The binder covered a largely helical surface of phenylacetate-CoA oxygenase subunit PaaC from Actinomycetota, where leucine, valine and alanine side chains lie among charged and polar groups. All structures and binding effects described here were predicted by computation, and none was measured experimentally.

Target sequence: MTALTKTLKPLDGYALALGDDALISSHRLSEWLTYAPDLEEEVALANIALDQLGQARHLLGFAGRSSGLSEDELAYQRVDREYRNSLLAELPNGDFAHTILRLFFFSTYQRLLYAGLTASADGELAAFAAKAAVEVGYHHEYAVSWTLRLGDGTEESHDRAAAALAELWPYTAELFAVDEDVAALAAEGLVPDPESLAGPWSEQVGTVLAQATLGTAPSGTWRPSGGRAGLHTEALGYLLAEMQSVHRAHPGATW

Starting minibinder, 65 residues: SPFKEFLKQFNPEEQVRIAIAVVKGLLAMIKYGPLSLKEKEDTMQMVYDAYLDYKEVIEEEEAAQ

A model of the two together, with the target as the first chain:
């Protein structure tokens, strides 16, 4: 752990985790803009990436407000073990089906989370959440539409979506994990209880997966976690190296 | 938009190539450039706007057939 985030208040640490989710999601979505010449889908993904980046900027600004840390310092000066994003957000994009299924799981979570956060006793977070909930509602609608089209499309599109489901499903449990700080914040009415989001999330996701003929969750018990505590996959390391190359504080580096 | 008017000077094949080249250049700045988060947001907005301008040119030319 570096000194940058060592002394954050619990609520600021919560906002950091949500901001890191949004920042990493935005980066993953923007990678698609360099791959495909399909301008219609690239416009949709660019718009979603823009919304996520705006959310990241607000949440990181909030997280740093009491510590004198800017959104840029938080984004560009932290190493991977200091990031608090979920592991789901950092995974490589894979094919289009993989990106859509990740967006589906993640936007379903964000929609429920931000809806709950609108009731926060913190007025700034409540106002942020009211705006962000509208944005992620559109992200969710887009992802649901594509999940149904992929599942009920060609045999190939269905098989790719099924493979994405199998790969990504283990990473969804971390979204609902509760630590001691989050539990205390929830008891104070500052944030929603993440565990309370799991039931509605599972119900909504299960309904869509059934409609897409993708079946139900894989039977395995492996549930990777640790992103909220700074324990990430190699994928985040590569992402940060790309994103932070010039900004990273290295003595003697100049441009 | 100056970019929309610029694109109108070219045939459809050239318009696609130019739009893709501009978008890829802006995306490279987002991905690799030393931009603040605000600058990245502004640059991504430019990408979105460029795509919309290109779509409008194509739609206007198809409507004129």

The binder met this surface through helix 2, helix 3 and the loop between them. Each mutant was made from, and compared with, the best design so far.

## Y51R

Binder Tyr51, in helix 3, lay against target Leu39, Glu42 and Val43 and hydrogen-bonded to Glu42. Replacement with arginine was predicted to be neutral and was not kept. Arginine formed a salt bridge with Glu42 and hydrogen bonds to the target backbone at Thr34 and Ala36, but lost packing on Leu39 may have offset these gains.

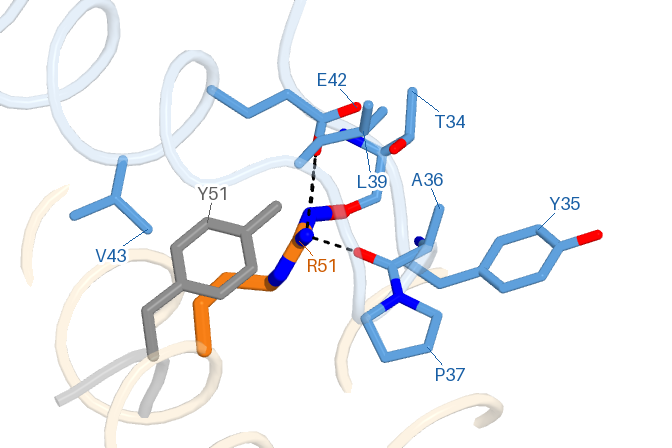
Y51R, with the old side chain in gray, the new one in orange and target residues, including Leu39, Glu42 and Val43, in blue. These views use one predicted model apiece and draw its polar contacts as dashes; the text follows the consensus of the predictions, so the two can differ.

## K31R

In helix 2, binder Lys31 formed a salt bridge with target Glu242. With arginine there, predicted binding was stronger, and this mutant became the best design so far. Arg31 paired with both Glu242 and Glu31 of the target, suggesting that its broad guanidinium group suited this acidic site.

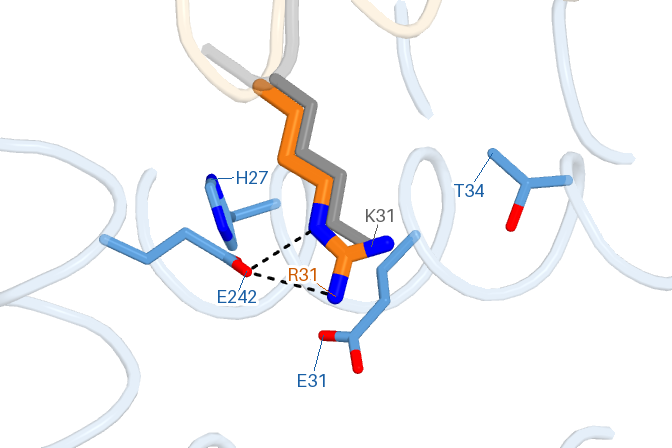
K31R beside target Glu31 and Glu242.

## R31K+K38S

Binder Arg31, which bridged the target glutamates, reverted to lysine, while Lys38, which rested on target Arg57, became serine. The pair was expected to hurt binding and was dropped. The bridge to target Glu31 disappeared, and Ser38 only grazed Arg57. The reversal alone could explain the loss, leaving the serine's effect unclear.

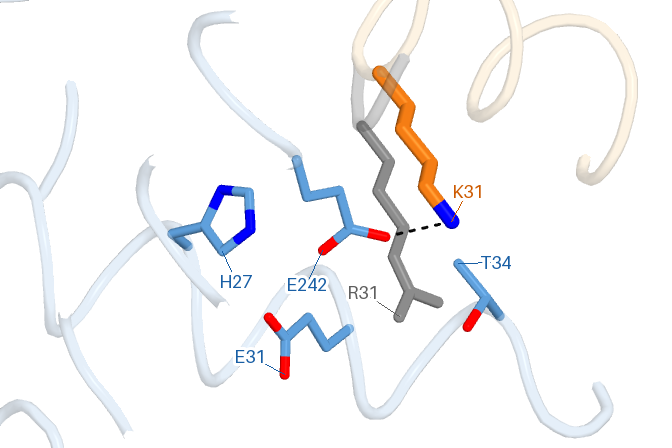
R31K near target Glu31 and Glu242.

## Q45Y

Tyrosine replaced binder Gln45, a helix 3 residue touching target Leu50. Predicted binding was weaker, so glutamine stayed. Tyrosine still touched Leu50, and binder Leu35 gained contact with target Trp255, so the contacts did not explain the decline.

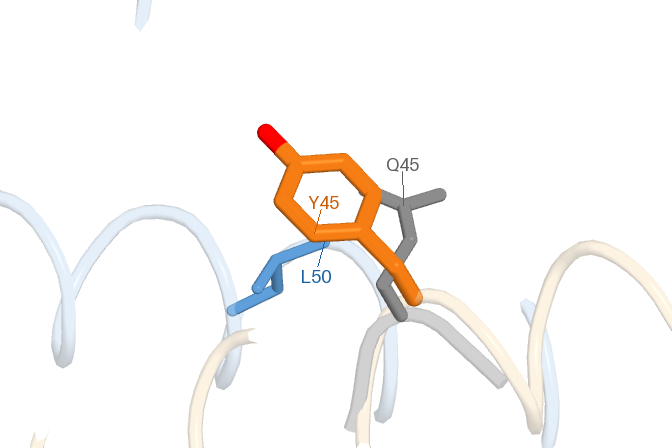
Q45Y next to target Leu50.

## I30Q

Binder Ile30, in helix 2, only brushed target Ser30. Changing it to glutamine was predicted to diminish binding sharply, and isoleucine was retained. Gln30 made no stable contact with the target. So small a contact change hardly accounted for the effect; the nonpolar isoleucine may instead have supported the binder's own fold.

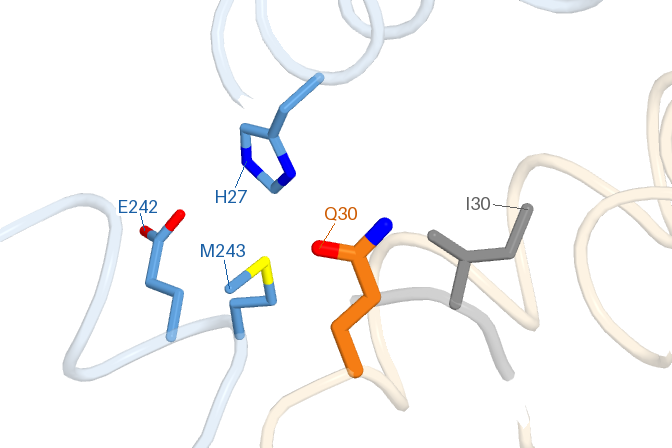
I30Q, with the old binder overlaid on the new pose, near target His27, Glu242 and Met243.

## L27N+I30S

Binder Leu27, which leaned on target Leu33, became asparagine, and Ile30, at the edge of target Ser30, became serine. Predicted binding was far weaker, and neither replacement was kept. The binder shifted: its Arg31 and Tyr32 lost interactions with target Glu242 and formed backbone hydrogen bonds to target Ser245. This fitted a need for a nonpolar residue at position 30, although the two replacements could not be separated.

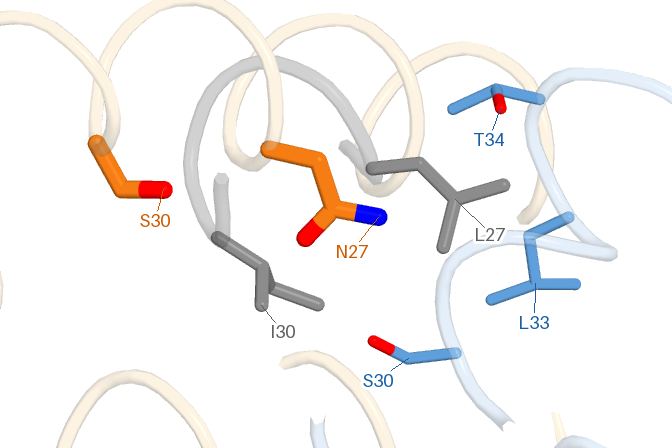
L27N+I30S with target Ser30, Leu33 and Thr34.

## Y48F

Binder Tyr48, in helix 3, covered target Val43, Ala46 and Asn47. Removing its hydroxyl was predicted to be deleterious, so tyrosine remained. Of those contacts, phenylalanine kept only Asn47. The hydroxyl may have helped seat the ring across the target helix.

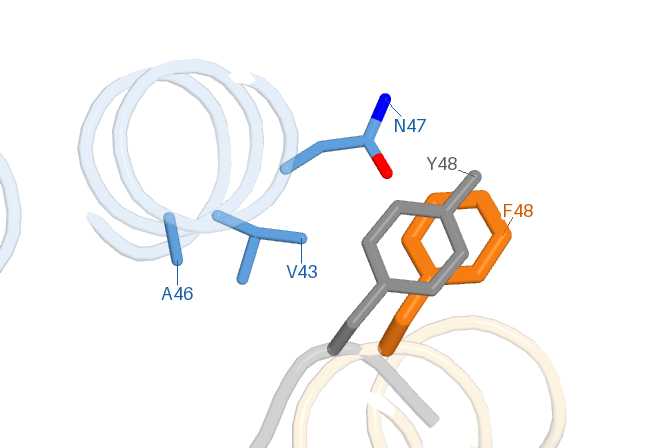
Y48F alongside target Val43, Ala46 and Asn47.

## M44W

Tryptophan replaced binder Met44, which reached from helix 3 to target Ser30, Ala46 and Leu50. Predicted binding hardly changed, and methionine was retained. The indole added contacts with target Leu33, Ala49 and Leu53 and a hydrogen bond to Ser26, while binder Gln45 lost touch with Leu50. The site apparently accepted extra bulk without rewarding it.

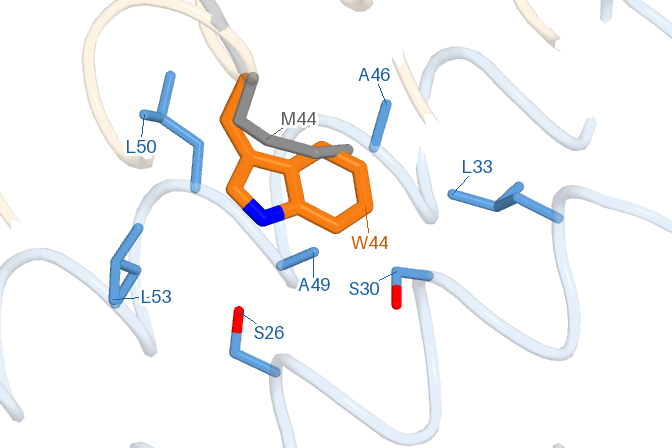
M44W among target Ser26, Leu33, Ala46, Leu50 and Leu53.

## Y54L

Farther along helix 3, binder Tyr54 sat against target Leu39. Leucine in its place was predicted to boost binding and joined K31R in the best design so far. Leu54 touched the same partner, so the contacts offered no clear reason, though a smaller aliphatic side chain may have fitted Leu39 more comfortably.

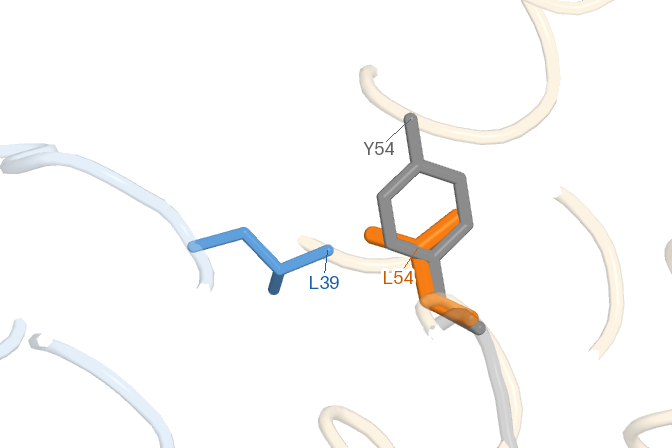
Y54L beside target Leu39.

## S36F

Ser36, in the binder's loop, lightly touched target Asp72 and Tyr76. Phenylalanine was expected to hurt binding severely and was discarded. Its ring pressed against target Asp72 and Trp255, while binder Lys55 lost packing on target Leu39. A bulky nonpolar group beside a carboxylate was probably unfavorable, and serine may also have capped the start of helix 3.

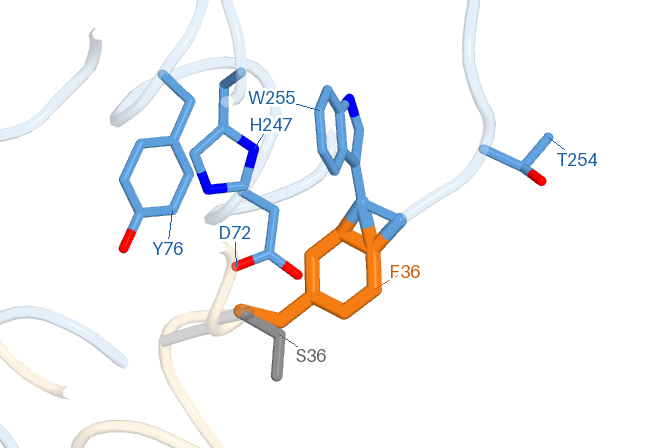
S36F with target Asp72, Tyr76 and Trp255.

## V47I

Binder Val47, in helix 3, made marginal contact with target Leu33 and Ala46. Isoleucine left predicted binding about the same and was not adopted. Its contacts were equally faint, suggesting that the added carbon did little to close the gap.

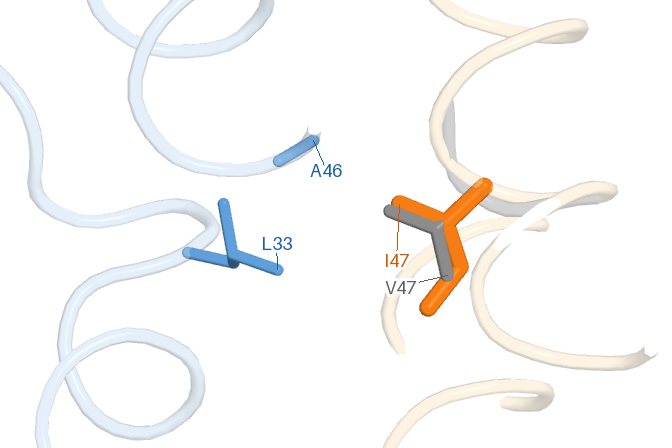
V47I near target Leu33 and Ala46.

## K38W+Y51E

Tryptophan replaced binder Lys38, which contacted target Arg57, and glutamate replaced Tyr51, which contacted target Leu39 and Glu42. Together they were predicted to diminish binding and were set aside. Trp38 still met Arg57, but Glu51 left Leu39 and put a negative charge near Glu42. Binder Lys55 also lost its salt bridge to target Glu40. Repulsion was a plausible cause, although neither replacement was tested alone.

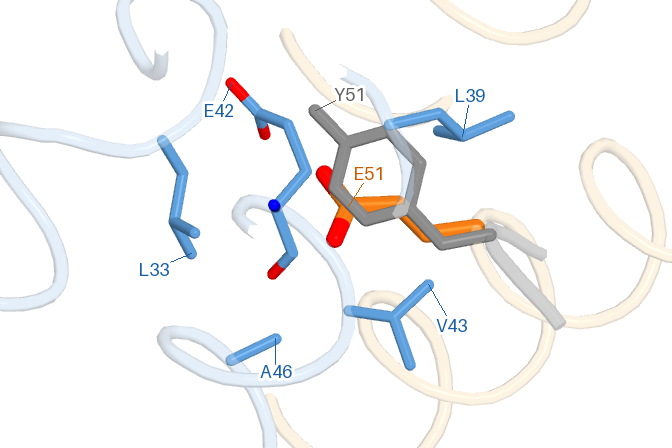
Y51E beside target Leu39, Glu42 and Val43.

## I20T

Binder Ile20, in helix 2, had no persistent contact with the target. Threonine was predicted to be neutral, and the best design so far stayed unchanged. Thr20 also remained clear of the target, which probably explained the tolerance.

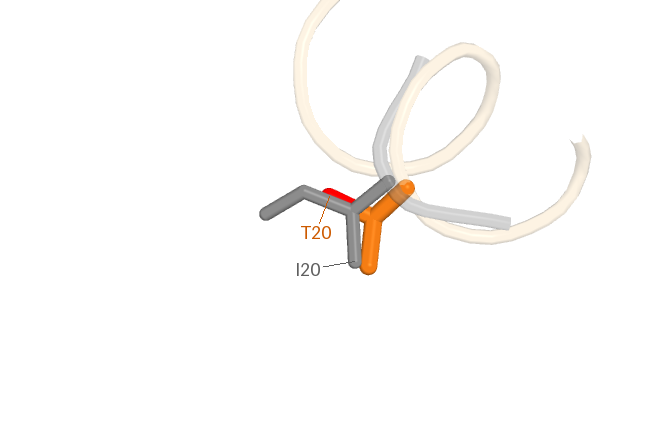
I20T, with no target residue close enough to be drawn.

## I20T+Y51L

Threonine again replaced the noncontacting binder Ile20, while leucine replaced Tyr51, which touched target Leu39 and hydrogen-bonded to Glu42. The combination was predicted to be beneficial, and both replacements were carried forward. Leu51 gave up the hydrogen bond but nestled against target Leu39, Glu42 and Val43. Because I20T alone had made little difference, Y51L was the likely source of the gain. Compact nonpolar packing seemed to suit this site better than the polar interactions of tyrosine or arginine.

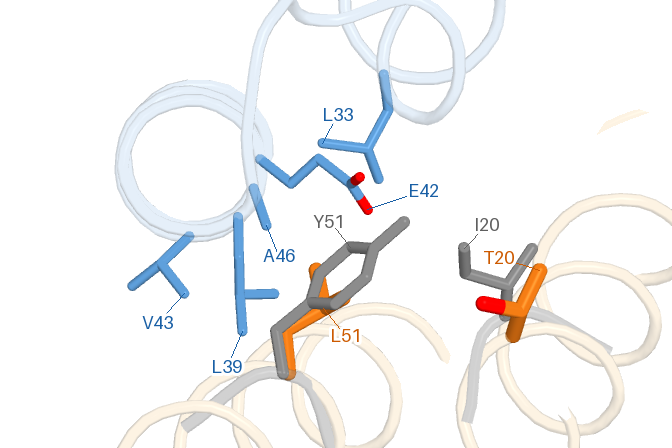
I20T+Y51L with target Leu39, Glu42 and Val43.

## L27G+I58L

Binder Leu27, lying on target Ser30 and Leu33, became glycine, and Ile58, which skimmed target Leu39, became leucine. Predicted binding was essentially unchanged, and neither was kept. Both new residues touched the target only lightly, but binder Thr20 and Val23 gained contact with target Thr34, and Val23 also with Leu33, perhaps compensating for the missing side chain.

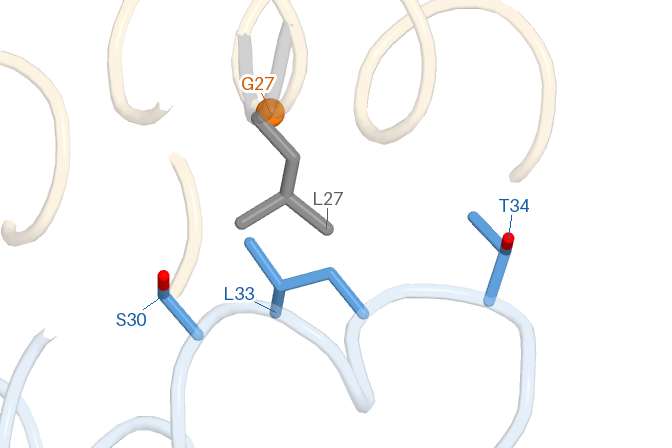
L27G near target Ser30, Leu33 and Thr34.

## L35I

Leu35, in the binder's loop, hydrogen-bonded through its backbone to target Tyr76 and His247. Isoleucine was expected neither to help nor to hurt binding, so leucine stayed. These bonds persisted, probably because they did not depend on the side chain, although binder Lys40 lost its hydrogen bond to Tyr76.

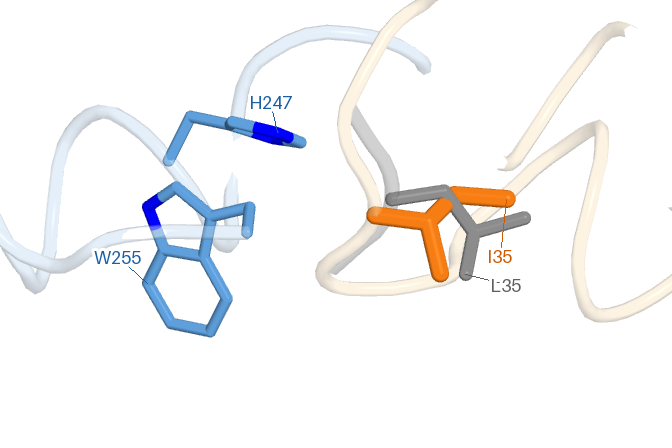
L35I beside target His247 and Trp255.

## The resulting design

The best design overall carried I20T+K31R+Y51L+Y54L. Its predicted binding was far stronger than that of the starting design, and its interface was modelled with confidence.

Final sequence: SPFKEFLKQFNPEEQVRIATAVVKGLLAMIRYGPLSLKEKEDTMQMVYDALLDLKEVIEEEEAAQ

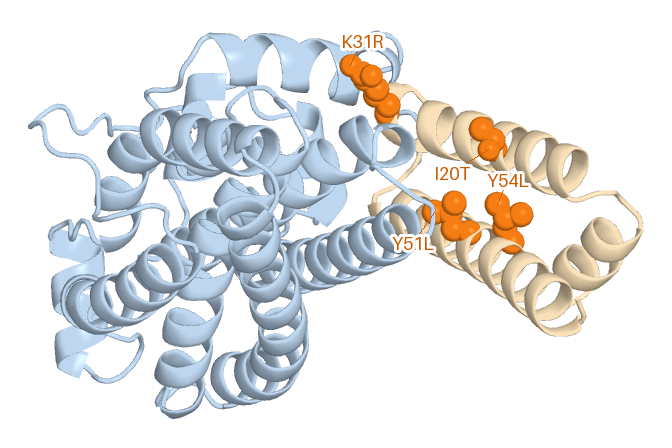
The final complex, with the target in pale blue, the binder in pale orange and the side chains of I20T+K31R+Y51L+Y54L as orange spheres.

The predictions favored a binder whose helix 3 covered the target's nonpolar patches: leucines at 51 and 54 against target Leu39, tyrosine at 48 over target Val43 and Asn47, and methionine or tryptophan at 44 near target Leu50. In helix 2, they favored arginine at 31, facing target Glu31 and Glu242, and isoleucine at 30 despite its scant contact. The best model also retained the salt bridge from binder Glu41 to target Arg57, the packing of binder Leu37 against target Ala75 and Tyr76, and the backbone hydrogen bonds of binder Leu35, although the need for these was not tested directly.

The predictions argued against a polar residue at binder position 30, phenylalanine at 36 or 48, tyrosine at 45 and, less certainly, a negative charge at 51 beside target Glu42. Additional contacts alone did not reliably strengthen predicted binding.